# Nanobody recognition of the flagellar protein FlgN: a case study

The target is the FlgN protein from Proteinivoraceae, which may be shown here as a single domain: MREIYIKKMAENLKEQTKGYKELLKYSEEKRAALVLAKMEALDSIIQQEEELIKKLGAFELERLEIQKNLANALNIPHEDLRWENLKNILKKEEQQHLQGITEELRKVIEKIADVNALNKKLLDQSLKMVQLSLNTIAGEEEKIYSKTPKPKGKGGSFLDIKA

The starting binder is a nanobody, numbered sequentially along the chain shown: QVQLQESGGGLVQAGGSLRLSCAAAGRTFSFFTRGWFRQAPGKEREFVGTMILEDGGTYYADSVKGRFIISRDNAKNTVYLQMNSLKPEDTAVYYCAASAMGTYDEPLYLYWGQGTQVTVSS

Computed backbone of the complex, before any changes:
Amino acid sequence: MREIYIKKMAENLKEQTKGYKELLKYSEEKRAALVLAKMEALDSIIQQEEELIKKLGAFELERLEIQKNLANALNIPHEDLRWENLKNILKKEEQQHLQGITEELRKVIEKIADVNALNKKLLDQSLKMVQLSLNTIAGEEEKIYSKTPKPKGKGGSFLDIKA
Amino acid sequence: QVQLQESGGGLVQAGGSLRLSCAAAGRTFSFFTRGWFRQAPGKEREFVGTMILEDGGTYYADSVKGRFIISRDNAKNTVYLQMNSLKPEDTAVYYCAASAMGTYDEPLYLYWGQGTQVTVSS
Repeated sequence: MREIYIKKMAENLKEQTKGYKELLKYSEEKRAALVLAKMEALDSIIQQEEELIKKLGAFELERLEIQKNLANALNIPHEDLRWENLKNILKKEEQQHLQGITEELRKVIEKIADVNALNKKLLDQSLKMVQLSLNTIAGEEEKIYSKTPKPKGKGGSFLDIKA
Repeated sequence: QVQLQESGGGLVQAGGSLRLSCAAAGRTFSFFTRGWFRQAPGKEREFVGTMILEDGGTYYADSVKGRFIISRDNAKNTVYLQMNSLKPEDTAVYYCAASAMGTYDEPLYLYWGQGTQVTVSS
């Protein structure tokens, strides 16, 4: 029984990895479109990204169902089987099998996070240029519209993930 | 692009309360999780708490357990962080983030808000 659910978990996580590799591709295409200021291409890429995120959410819902079934087979509470805690309940062989799959998935997601952080910075710069142009056209009695401090959160903290 | 917008930050005296809001703007899907992180001056950004939107389950960092409460308004696609019994060490920029995975690891959060400043005076 547990072996069936561990196999299903491995299959689900492999499918999620394929989906996240696709998402990485869209994130990189978004960056190229931002650099080239191709706004029509950007909107099309965003629509594809949104559909893929919906698909990934469905896989994650499936993963939680598999995790619930595994928890029941192991006689442990469902809440303890969030992905980050799964290793604590597996046999050594099972840990090694799933760890290889999840390390690949984690690496892909971390790459997406880095590209997304860059994309956000590029978009913010484009919005500042538009804001500056509007201020110039409307006069300059006022300065930059936002006074809120916005420290730059960087994906550098993803290096804190210990394998 | 998914855009997350934090609001509700400000200055508050120690022992006081604040409620932060995180609205998803634009074209938004249900993400699997909505989380809160914070960054104090000169420190690394740290996890505060998260909610799995499917079932409303919450998880909190030990430093805020019992004082901070995450809730949501499904109709507005908005998640809240109720911060009670605030301490000067809670002073930070607070960020809302979203992930398609059930996780509390910061690198697995793909979409981030701009942040809102919370300052707790002595």

Structures and binding effects alike are computed, the latter by scoring modelled interfaces; nothing here has been measured.

Round 1. Carrying F to Y at position 29, in CDR1, the binder is predicted to be impaired in binding in relation to the starting design, which remains the best design so far. F29 packs against the target's E50. Y29 keeps that contact, adds I53 and hydrogen-bonds to E49, yet the modelled pose shifts. In CDR3, M101 loses the target's L105 and T103 loses its hydrogen bond to E84. The local gain probably does not repay those losses.

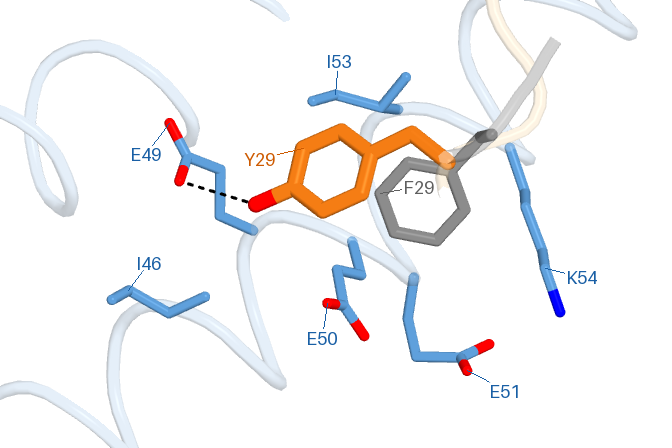
F to Y at position 29, with the old side chain in gray, the new one in orange and target residues, including E49, E50 and I53, in blue. The close-ups each come from a single predicted structure, whose polar contacts are dashed; the text counts only contacts that most of the models share.

Round 2. With D to N at position 105, in CDR3, this binder is predicted to grip the target much worse, and the mutation is dropped. D105 forms a salt bridge with the target's R106, although it also lies near the like-charged E84. Asparagine is similar in size but neutral, so it cannot form that salt bridge, which probably matters here. The variant's own placement is too uncertain to read new contacts from.

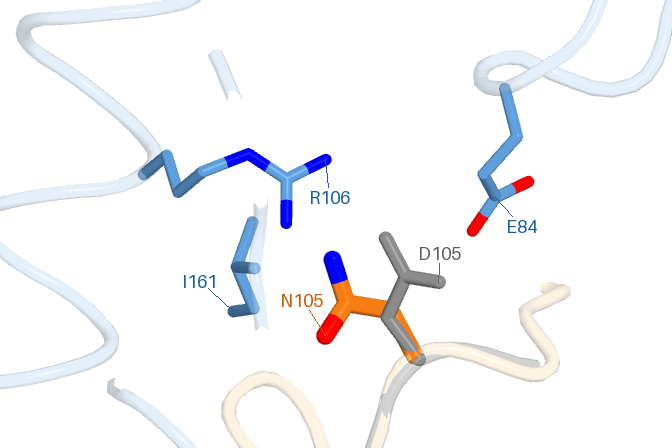
D to N at position 105, with the variant laid onto the earlier design's pose beside the target's E84 and R106.

Round 3. With F to L at position 31, F to Y at position 32 and G to K at position 57 introduced, the predicted affinity of the binder for the target falls sharply, and the best design so far stands. In CDR1, F31 packs on the target's I53, and F32 on E60, L61 and L64. G57, in CDR2, has no steady target contact. Tyrosine's hydroxyl may suit the leucines poorly, but the model gives no dependable pose, and the three changes cannot be separated.

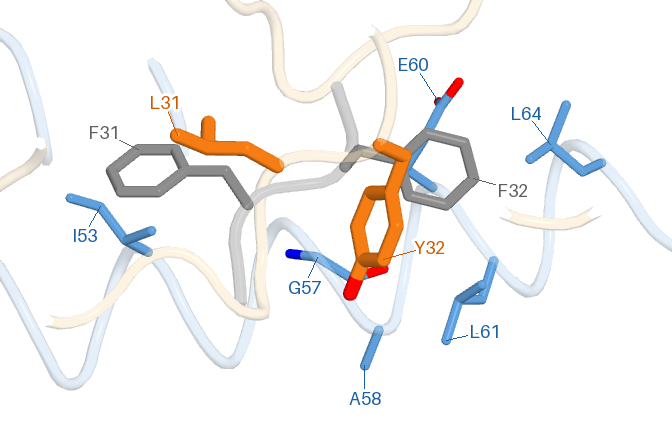
F to L at position 31 and F to Y at position 32, shown with target residues including I53, E60, L61 and L64.

Round 4. Against the target, the variant with E to Y at position 106 is predicted to perform worse than the best design so far, and is not adopted. This CDR3 residue has no steady target contact as either glutamate or tyrosine. The modelled pose nevertheless shifts: F29 loses the target's E50, and T103 its hydrogen bond to E84. The change costs the residue no contact of its own, so the contacts leave the cause open.

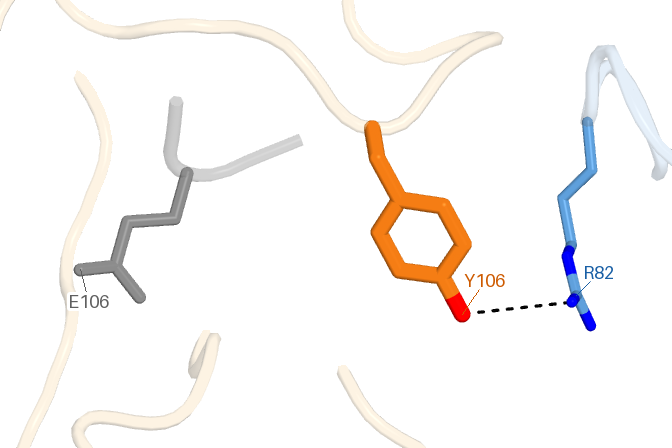
E to Y at position 106, with the old binder laid onto the new pose near the target's R82.

Round 5. Binding with T to R at position 103 is predicted to worsen greatly, and the threonine stays. T103, in CDR3, hydrogen-bonds to the target's E84. Arginine carries a charge opposite to that of E84, yet R103 finds no steady target contact. The pose shifts: F31 trades I53 for G57 and L61, while F29 loses E50 and F32 loses E60. Arginine's much greater size is a likely obstacle where a small polar residue fits.

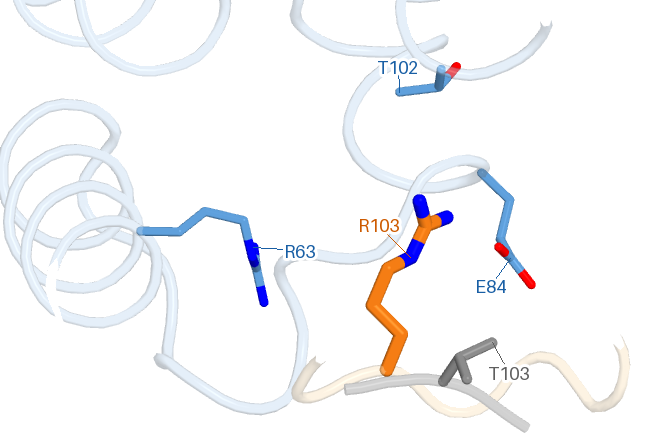
T to R at position 103, drawn with the target's R63, E84 and T102.

Round 6. Carrying F to Y at position 29, I to Y at position 52 and A to G at position 100, the binder is predicted to be severely impaired in binding in relation to the best design so far, which is retained. F29 packs on the target's E50, I52 in CDR2 has no steady contact, and A100 in CDR3 makes only marginal contact with Y20 and E60. Glycine removes even alanine's small nonpolar side chain, a possible contributor. With no reliable pose and three changes at once, the blame cannot be divided.

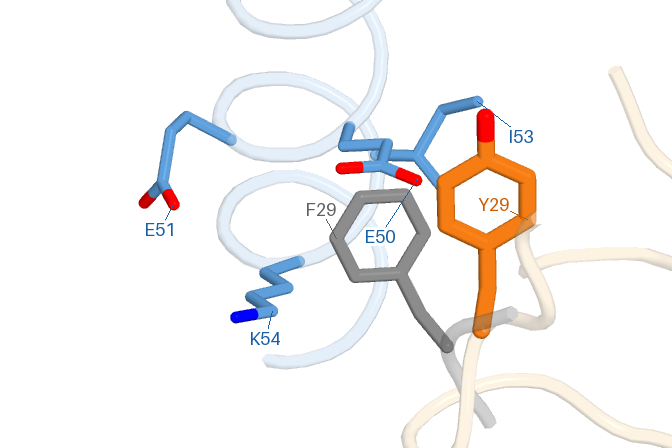
F to Y at position 29, shown near the target's E50, I53 and K54.

Round 7. With R to H at position 27, I to W at position 52 and E to K at position 106, this binder is predicted to grip the target far worse, and none of the three is kept. R27, in CDR1, forms a salt bridge with the target's D43 and packs on E50; I52 and E106 touch nothing steadily. Histidine is shorter and less reliably charged, so losing the salt bridge is a plausible part of the cost. The variant's interface itself remains unresolved.

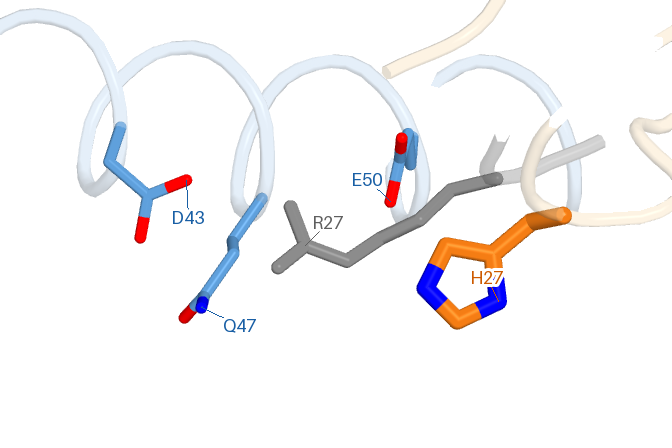
R to H at position 27, with the variant laid onto the earlier design's pose beside the target's D43, Q47 and E50.

Round 8. With R to Y at position 27, F to A at position 32 and P to V at position 107 introduced, the predicted affinity of the binder for the target drops steeply, leaving the best design so far unchanged. R27 brings positive charge to D43 and E50, F32 covers E60, L61 and L64, and P107 in CDR3 packs on E110. Tyrosine gives up the charge and alanine most of the nonpolar surface, and either loss could hurt. No settled pose shows how much each matters.

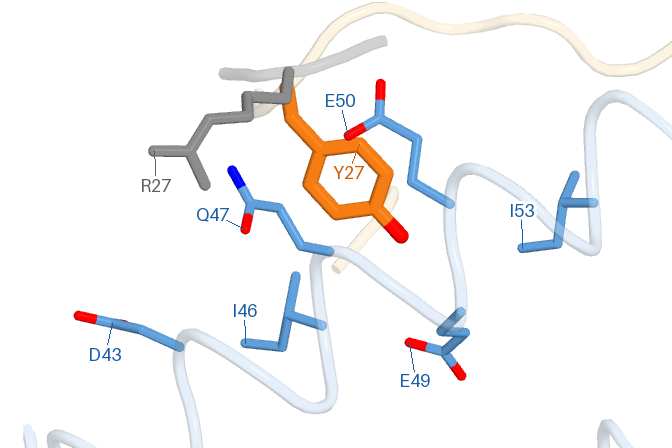
R to Y at position 27, shown among target residues including D43, E49 and E50.

Round 9. Against the target, the variant with F to R at position 29, F to Y at position 32 and Y to F at position 111 is predicted to perform far worse than the best design so far, so all three are set aside. F29 packs on the target's E50, F32 on E60, L61 and L64, and Y111 in CDR3 packs on E49 and I53 while hydrogen-bonding to E49. Phenylalanine cannot make that side-chain hydrogen bond, one possible cost among the three. The variant has no trustworthy modelled placement.

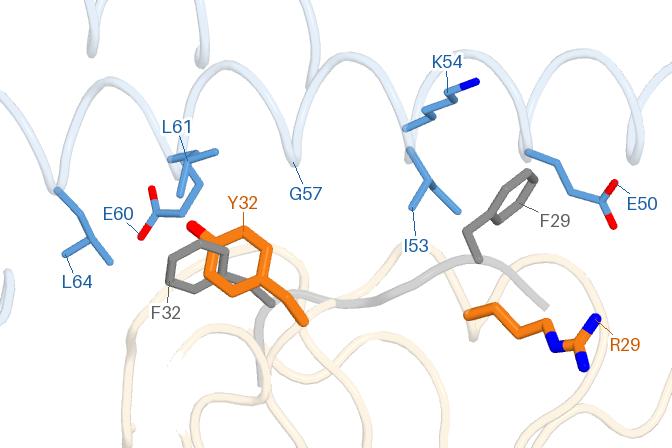
F to R at position 29 and F to Y at position 32, with the variant laid onto the earlier design's pose near target residues including E50, E60 and L61.

Round 10. Binding with G to K at position 102 is predicted to improve, and this CDR3 mutation is carried forward. The backbone of G102 hydrogen-bonds to the target's E60. K102 keeps that bond and adds a side chain that packs on L64, while neighboring M101 gains contact with E60. T103 loses its hydrogen bond to E84, and Y104 its packing on R82. Lysine's long hydrocarbon chain probably supplies useful contact that glycine cannot.

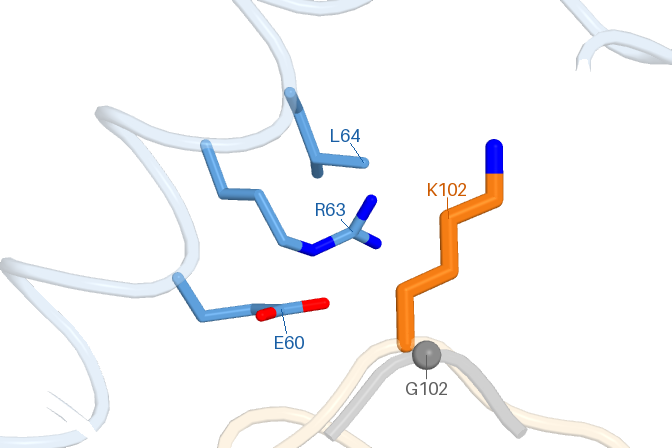
G to K at position 102, shown with the target's E60, R63 and L64.

Round 11. Carrying F to D at position 29, K to W at position 102 and L to V at position 110, the binder is predicted to be badly impaired in binding in relation to the best design so far, and K102 stays. In that design F29 packs on I53, K102 on L64, and L110 in CDR3 on Y20, I109, I112 and A113. Aspartate would put negative charge near the target's acidic E49 and E50, a likely handicap. The model offers no firm pose, so the individual effects stay hidden.

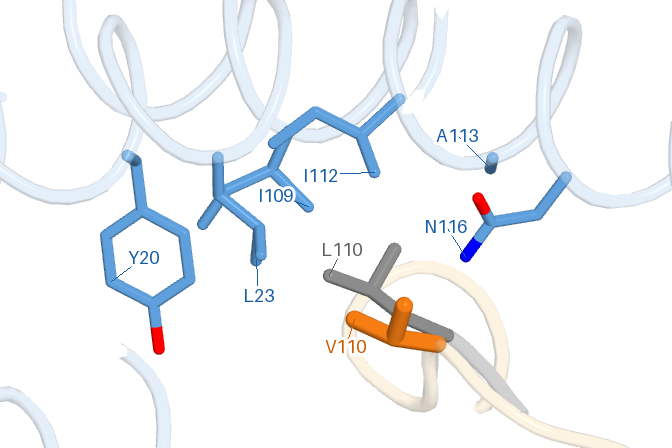
L to V at position 110, with the variant laid onto the earlier design's pose among target residues including Y20, I109 and I112.

Round 12. With F to M at position 32, L to I at position 108 and Y to H at position 111, this binder is predicted to grip the target much worse, and the mutations go no further. F32 packs on G57, E60, L61 and L64, L108 on I109, and Y111 on E49 and I53, with a hydrogen bond to E49. Methionine and histidine both give up the original aromatic ring, which may weaken these contacts. Again the pose is unreliable, and no single change can be held responsible.

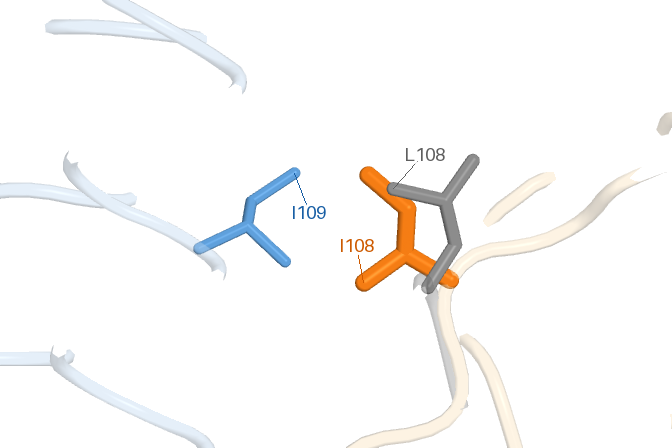
L to I at position 108, with the variant laid onto the earlier design's pose beside the target's I109.

Round 13. With P to G at position 107 introduced, the predicted affinity of the binder for the target rises, and G107 joins the best design so far. P107 has only a glancing contact with I109; G107 lightly meets R106, I109 and E110. Nearby, L108 gains R106 and L110 gains L23, though M101 loses Y20 and I109, and L110 loses A113. Glycine's small size and flexibility may let this part of CDR3 settle more favorably.

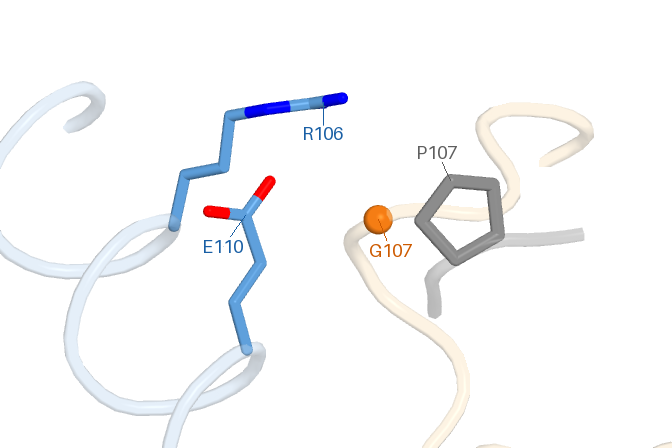
P to G at position 107, shown with the target's R106 and E110.

Round 14. Against the target, the variant with L to W at position 108 is predicted to perform about on par with the best design so far, which keeps its leucine. L108 packs on the target's R106 and I109. W108 retains both and reaches T102 and L105 as well. Tryptophan's larger surface finds more neighbors, but evidently without a clear predicted gain; the contacts do not show what offsets them.

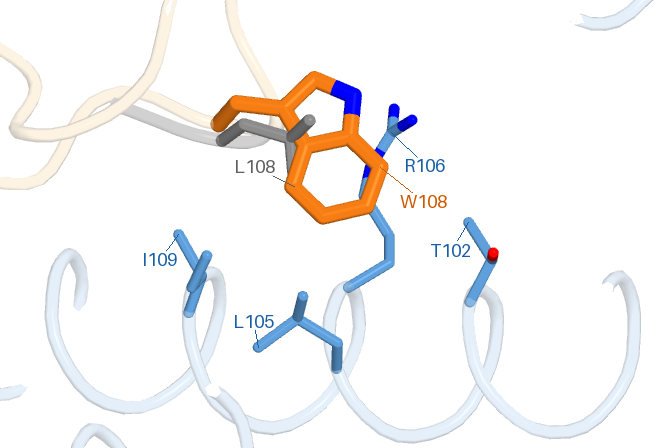
L to W at position 108, shown with the target's T102, L105, R106 and I109.

Round 15. Binding with G to S at position 57, A to L at position 100 and M to L at position 101 is predicted to improve, and all three are carried forward. S57, like G57, has no steady target contact. L100 turns alanine's marginal contacts into packing on Y20, I53 and L56, and L101 packs on E60 and W83. F32 moves from E60 and L61 to I53. The larger nonpolar side chain at position 100 is a likely contributor, but the three effects are not isolated.

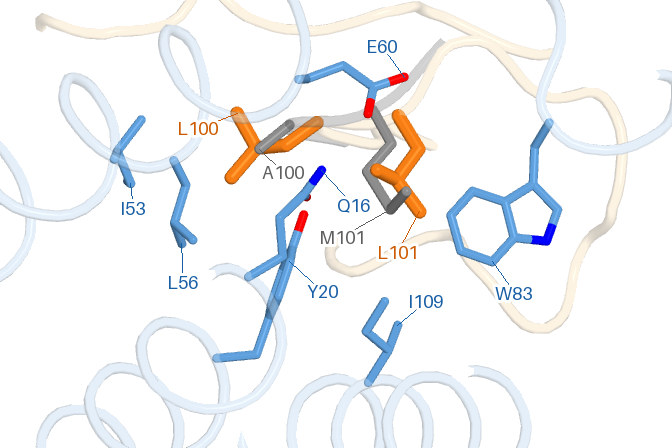
A to L at position 100 and M to L at position 101, shown among target residues including Y20, I53, L56 and W83.

Round 16. Carrying E to L at position 54, Y to R at position 104 and Y to V at position 111, the binder is predicted to be impaired in binding in relation to the best design so far, which is kept. E54, in CDR2, has only slight contact with L61, and so does L54. Y104 packs on R82 and E84 and hydrogen-bonds to E84 through its backbone; R104 keeps only R82, a like charge. V111 loses contact with N116. The repulsion at R82 may contribute, but the changes come together.

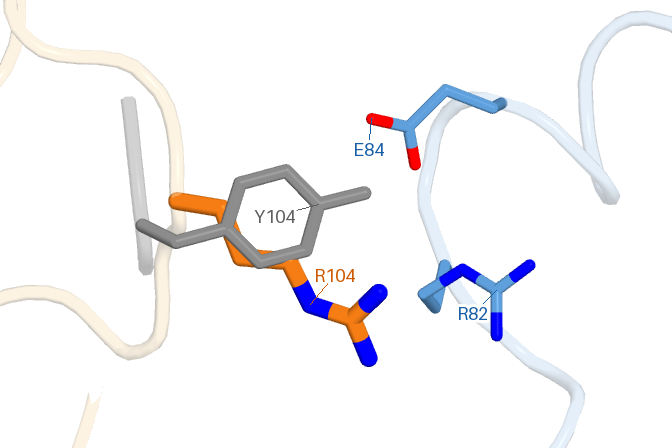
Y to R at position 104, shown with the target's R82 and E84.

Round 17. With F to L at position 31, this binder is predicted to grip the target about the same, and phenylalanine is retained. F31 packs on the target's K54, and so does L31. Both side chains are nonpolar and sizeable, which probably explains why one can stand in for the other here.

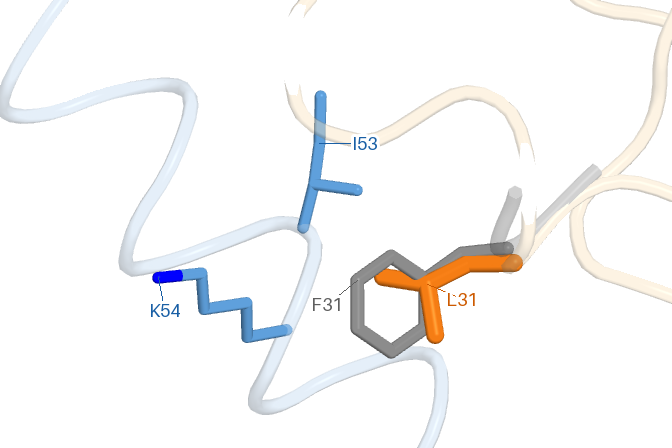
F to L at position 31, shown with the target's I53 and K54.

The overall best is the design from round 15, with S57, L100, L101, K102 and G107. It is predicted to bind far better than the starting design, and its modelled interface is a confident one: QVQLQESGGGLVQAGGSLRLSCAAAGRTFSFFTRGWFRQAPGKEREFVGTMILEDGSTYYADSVKGRFIISRDNAKNTVYLQMNSLKPEDTAVYYCAASLLKTYDEGLYLYWGQGTQVTVSS

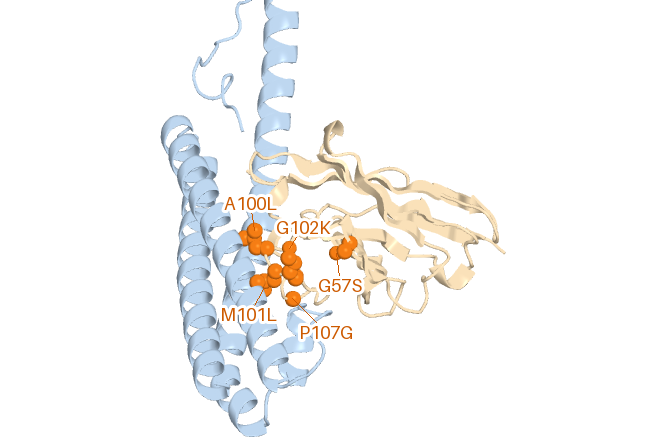
The whole final complex, with the target in pale blue, the binder in pale orange and the side chains that differ from the start as orange spheres.

What this target wants from a binder

The predictions favor a CDR3 that combines nonpolar packing with a few well-placed polar contacts. Leucines at 100, 101, 108 and 110 meet a surface that includes the target's Y20, I53, L56, W83 and I109. The case for leucine at 100 and 101 rests on a combined change; at 108, tryptophan does about as well. Position 102 favors lysine over glycine, while tryptophan there appears only in a failed combination.

Charge needs care. D105 should keep its negative charge for the target's R106, and position 103 favors small, polar threonine over arginine. At 27, arginine suits the acidic patch around D43 and E50, though its replacements were tried only alongside other changes. The same caution applies to keeping tyrosine at 104, away from a second positive charge beside R82, and at 111, where phenylalanine, histidine and valine all appear in weaker combinations.

In CDR1, phenylalanine at 29 is favored over tyrosine, even though tyrosine gains local contacts. Phenylalanine at 32 is the cautious choice, since every alternative came in a poor combination, while 31 accepts phenylalanine or leucine. Glycine is favored over proline at 107. Glutamate at 106 is better left alone despite having no steady target contact. What to avoid, then, is judging a mutation by its own new contacts: a change that disturbs the pose can cost more, in these predictions, than it gains.